# A nanobody against phosphoribosylanthranilate isomerase

The starting design is a 115-residue nanobody that sits against helices and neighbouring loops of phosphoribosylanthranilate isomerase from Reichenbachiella. All structures and binding effects described here are computed, not measured.

Target sequence: MNLKTFVKVGNISNLSDARYCAGFGVNMIGFNLDPSQDNPVALDTAKEIMGWVAGVDLVLEYGDLSLAQIREVQQNIDTGFVQVNSISVAQELTSESKVILKVQIDSMEDLATFKSQADDLPEALAYLLIDCQNESLYLDIDQVVSELELTTQTLKAYDVTADNVLSKPVFYHGISLSGSHEEKPGFKDYDELADILEVLEVED

Starting binder: QLQLVESGGGLVQAGGSMRLSCAASRNIIDARVGWHRQAPGKQRELVAKILVEYARYADSVKGRFTISRDNTKNTVYLQMNSLKVEDTAVYYCAAFDAREKERYWGQGTQVTVSS

Numbering runs sequentially along each chain, rather than by an antibody scheme. Residues belong to the binder unless marked as the target's.

Of the three binding loops, CDR2 lays L51, V52 and Y54 around target Y20, while K49 and R56 pair with acidic side chains in the target's D191 to E201 stretch. CDR1 meets target R19, F24 and E201, and CDR3 reaches target N2, G23 and D204. Each mutant is built on the best design so far and compared with it.

## CDR2 and the surface around target Y20

L51 rests against target Y20, G23 and F24. Does L51F help or harm binding?

Prediction: It harms binding. F51 touches the same residues, but the binder shifts, losing the K49 salt bridge to target E201 and the Y54 hydrogen bond to target D191. The ring probably fits this spot less well than leucine.

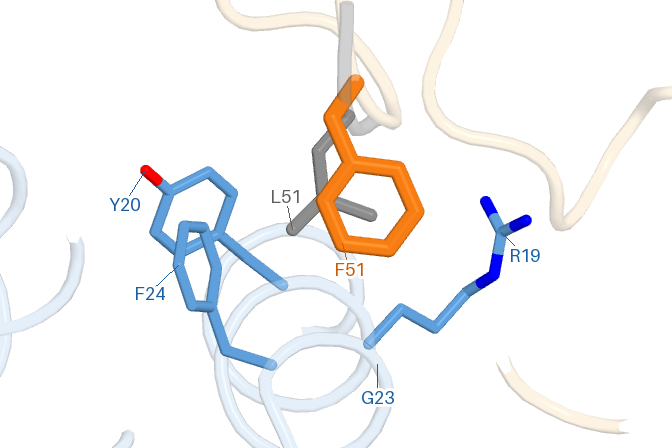
L51F beside target Y20, G23 and F24, with the old side chain gray, the new one orange and target residues blue. Here and below, any dashes link polar atoms that lie close in one sampled model; the description keeps to bonds found in a majority of the models.

Y54 lies against target Y20, Y190 and A194 and hydrogen-bonds to target D191. How does Y54R stack up against the best design so far?

Prediction: Roughly level, so it is not kept. R54 still touches target Y20 and forms salt bridges with target D17 and D191, perhaps offsetting the lost aromatic packing.

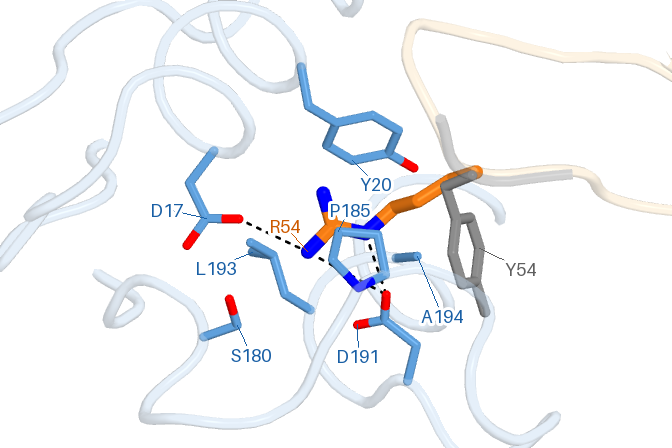
Y54R with target D17, Y20 and D191.

Y54 covers target Y20, F96 touches target N2, and K101 has no lasting partner. Does Y54L/F96S/K101H reduce affinity?

Prediction: Yes, greatly. No reliable bound arrangement emerges. Removing both aromatic rings may cost too much packing, though no single substitution can be blamed.

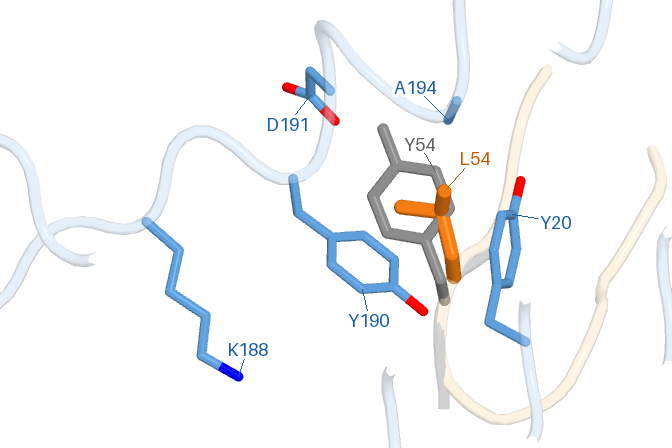
Y54L with target Y20, Y190 and D191.

## The contacts with target N2 and R19

F96 leans on target N2. What does F96Y do to affinity?

Prediction: It leaves it about the same. Y96 adds a hydrogen bond to target N2, and R103 gains a salt bridge to target E201. Losses elsewhere, including the I29 backbone hydrogen bond to target R19, may cancel these gains.

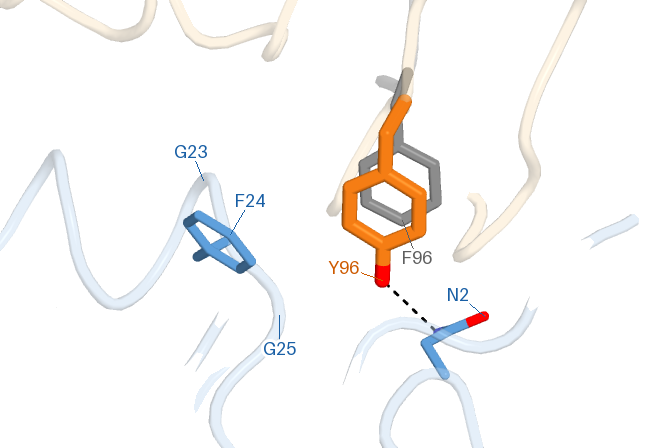
F96Y near target N2 and F24.

I29 meets target R19 through packing and that backbone bond. Is I29T worth making?

Prediction: Not for binding, as little change is expected. T29 only grazes target R19, suggesting that close contact here is dispensable.

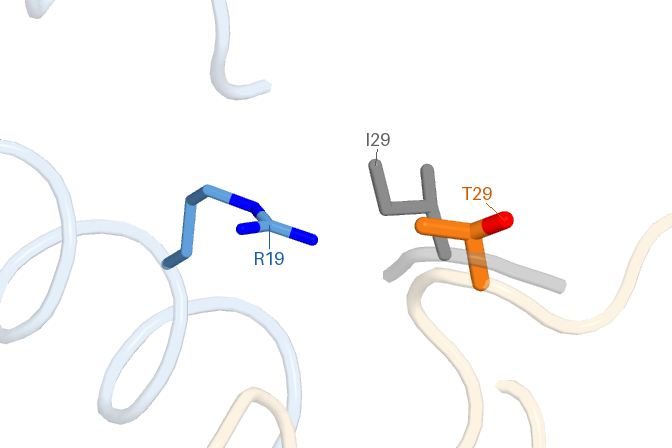
I29T beside target R19.

## Across the three loops

R32 contacts target F24 and E201, L51 and Y54 share target Y20, and R99 brushes target A54. Is R32G/L51T/Y54T/R99I worse at binding than the best design so far?

Prediction: Yes, far worse, and the binder cannot be placed with confidence. Shrinking three interface side chains together plausibly removes too much contact.

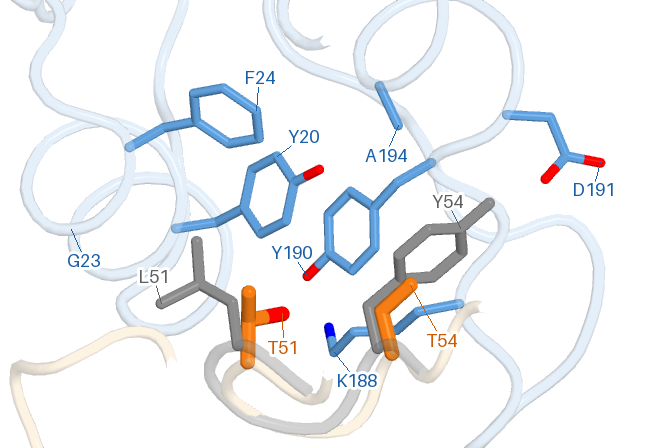
Y54T and L51T laid onto the earlier design's pose, with target Y20, F24 and D191.

E53 skims target S16, Y54 contacts target Y20 and D191, F96 touches target N2, and K101 lacks a steady partner. Does E53D/Y54R/F96Y/K101D help or harm binding?

Prediction: It helps, and this mutant becomes the best design so far. R54 bridges target D17 and D191, while D53 and Y96 make only glancing contacts and D101 no steady one. Y54R and F96Y are each neutral alone, so the gain may come from the other substitutions or the combination. The contacts do not settle which.

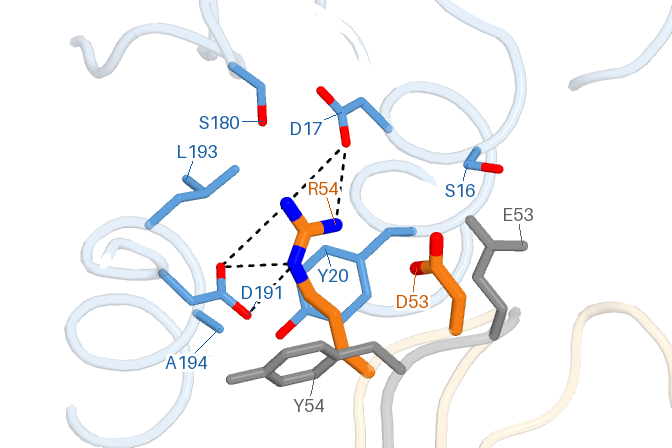
Y54R and E53D with target S16, D17, Y20 and D191.

In this new background, I29 only brushes target R19. How does I29T compare on binding?

Prediction: Roughly level, and I29 stays. Threonine makes the same faint contact, so there is apparently little to gain or lose.

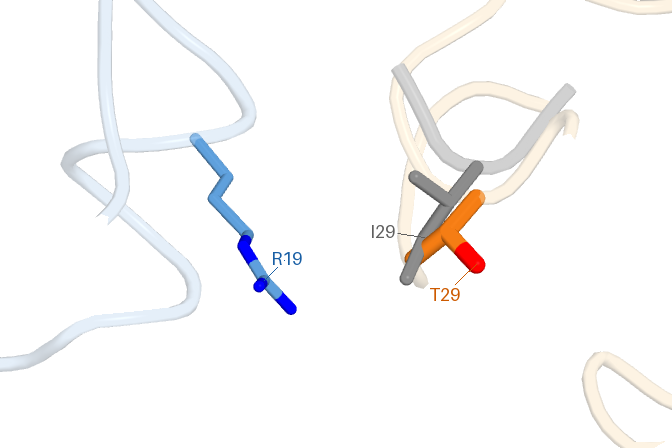
I29T next to target R19.

L51 sits on target Y20, G23 and F24, R54 pairs with target D17 and D191, D101 has no steady contact, and R103 pairs with target D204. Does L51F/R54F/D101Q/R103Y reduce affinity?

Prediction: Yes, it reduces it. F51 keeps leucine's partners and F54 lies against target Y20 and Y190, but both arginines' salt bridges disappear. As with L51F alone, the binder shifts and K49 loses target E201, so that substitution may share the blame.

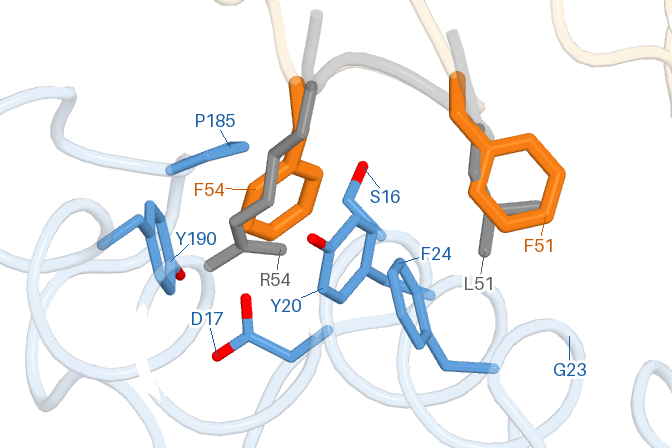
R54F and L51F with target D17, Y20, F24 and Y190.

I29 grazes target R19, while L51, R54 and R103 hold the contacts just described. What does I29L/L51Y/R54G/R103S do to affinity?

Prediction: It reduces it sharply, leaving no dependable model of the complex. A bulky ring at 51 and the loss of both arginines are plausible causes, though they are not separated here.

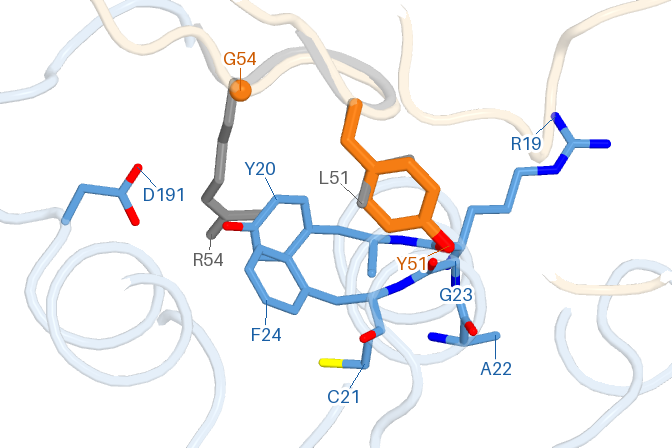
L51Y and R54G laid onto the earlier design's pose, with target Y20, G23, F24 and D191.

## CDR1 and target R19, F24 and E201

D30 forms a salt bridge with target R19. Is D30T worth trying?

Prediction: Not for binding, which stays about level, so D30 remains. T30 gives up the bridge and only skims target G23. That charge pair seems to contribute little.

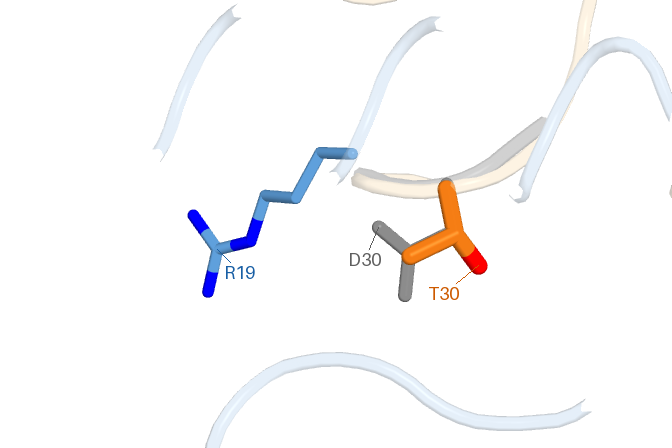
D30T beside target R19.

I28 has no steady contact, I29 brushes target R19, and R32 lies against target E201 in a salt bridge. Is I28V/I29T/R32H worse at binding than the best design so far?

Prediction: No, it is better, and all three substitutions are carried forward. H32 rests on target F24, while V28 and T29 gain no contacts. A compact ring may suit this aromatic surface better than a long charged chain. I29T alone is neutral, but the effects of R32H and I28V are not separated.

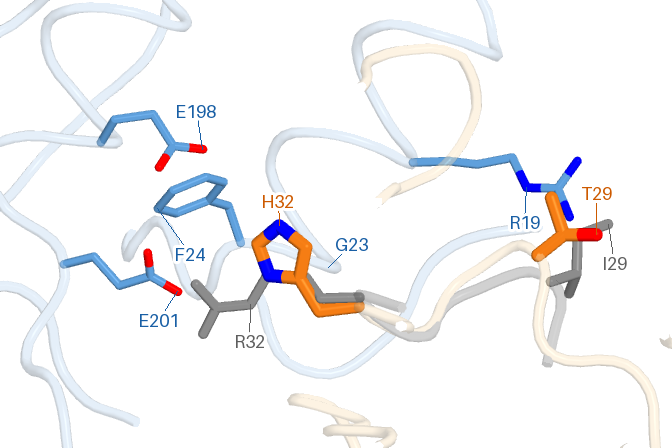
R32H and I29T with target R19, F24 and E201.

T29 now grazes target R19, H32 touches target F24, R54 bridges target D17 and D191, and Y96 has no steady partner. Does T29I/H32R/R54Y/Y96F help or harm binding?

Prediction: It harms it greatly. All four restored residues pack against the target, and R32 regains target E201, but the salt bridges at 54 go. Added contact need not improve predicted binding, and the replaced residues may work best together.

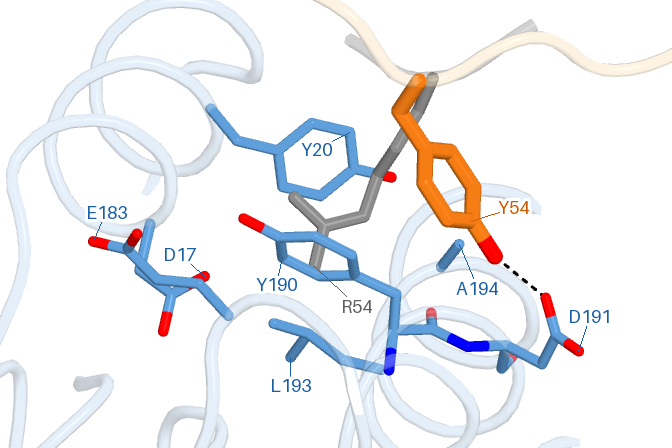
R54Y with target D17, Y20, Y190 and D191.

## The target's acidic C-terminal region

R54 pairs with target D17 and D191, Y57 lightly touches target D189, and R103 pairs with target D204. Where does R54S/Y57G/R103S stand against the best design so far?

Prediction: Far behind, with no trustworthy placement on the target. Serines cannot replace the salt bridges, and glycine may also loosen CDR2.

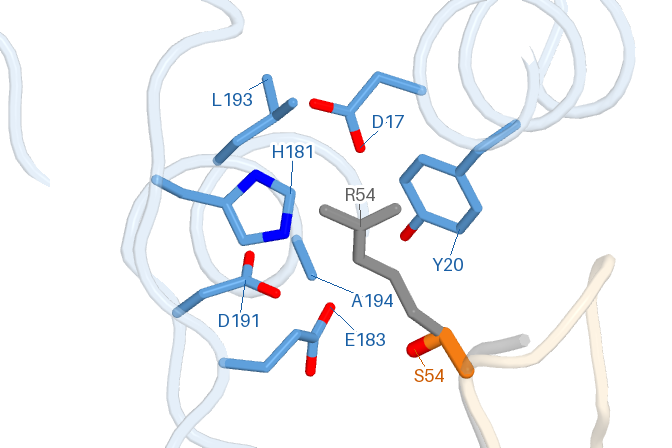
R54S laid onto the earlier design's pose, with target D17, Y20 and D191.

R103 forms its salt bridge with the target's last residue, D204. Does R103T alone reduce affinity?

Prediction: Yes, severely. No convincing complex is modelled. Short, neutral threonine probably cannot hold this acidic end, which may also help explain the other mutants lacking R103.

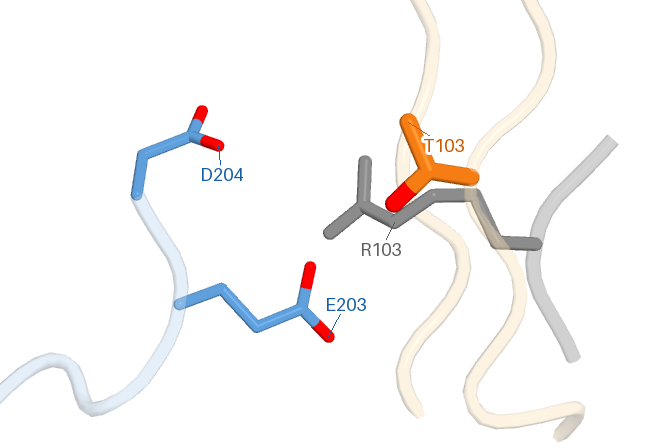
R103T with target E203 and D204.

## CDR1 beside H32

A31 makes no lasting contact with the target. What does A31L do to affinity?

Prediction: It raises it, and the substitution is kept. L31 has no steady target partner either, so direct contacts do not explain the gain. It might stabilize the loop's shape.

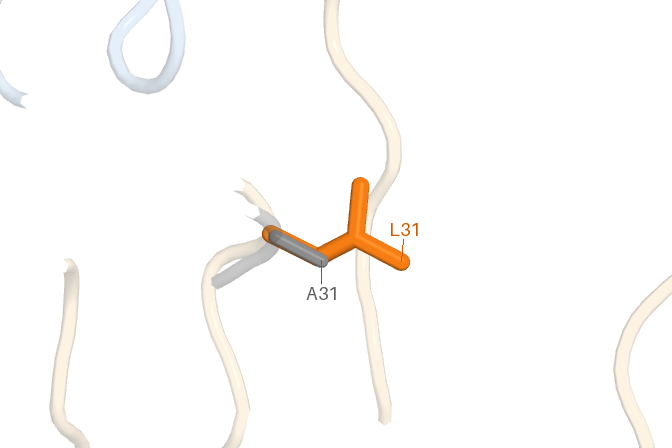
A31L, with no target residue close enough to be drawn.

## The whole interface

The best design overall: QLQLVESGGGLVQAGGSMRLSCAASRNVTDLHVGWHRQAPGKQRELVAKILVDRARYADSVKGRFTISRDNTKNTVYLQMNSLKVEDTAVYYCAAYDAREDERYWGQGTQVTVSS

It carries I28V/I29T/A31L/R32H/E53D/Y54R/F96Y/K101D and is predicted to bind far better than the start, with moderate confidence in the modelled interface.

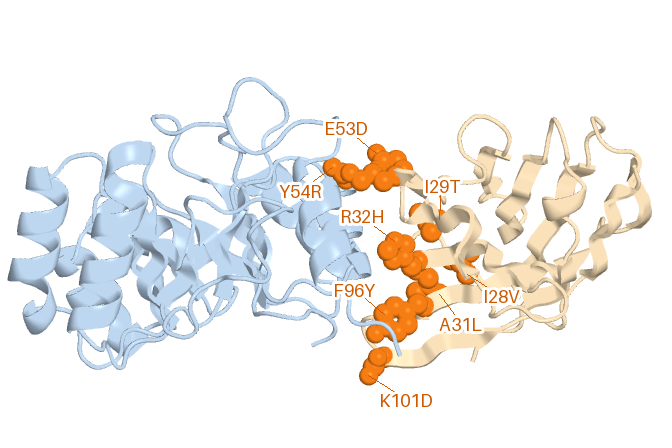
The final complex, with the target pale blue, the binder pale orange and side chains that differ from the start as orange spheres.

The predictions favor compact packing on the target's Y20 to F24 surface, supplied by L51, V52 and H32. Around it, they favor positive side chains facing acidic ones: R54 at target D17 and D191, K49 at target E198 and E201, and R56 at target D195. The support for H32 and R54 comes from combinations, and that for K49, V52 and R56 from contacts alone.

They also favor leucine at 31 and arginine at 103, although the R103 salt bridge is absent from the final model. Positions 29 and 30 tolerate threonine. The changes to avoid are an aromatic ring at 51, loss of R103, and shrinking several interface side chains at once.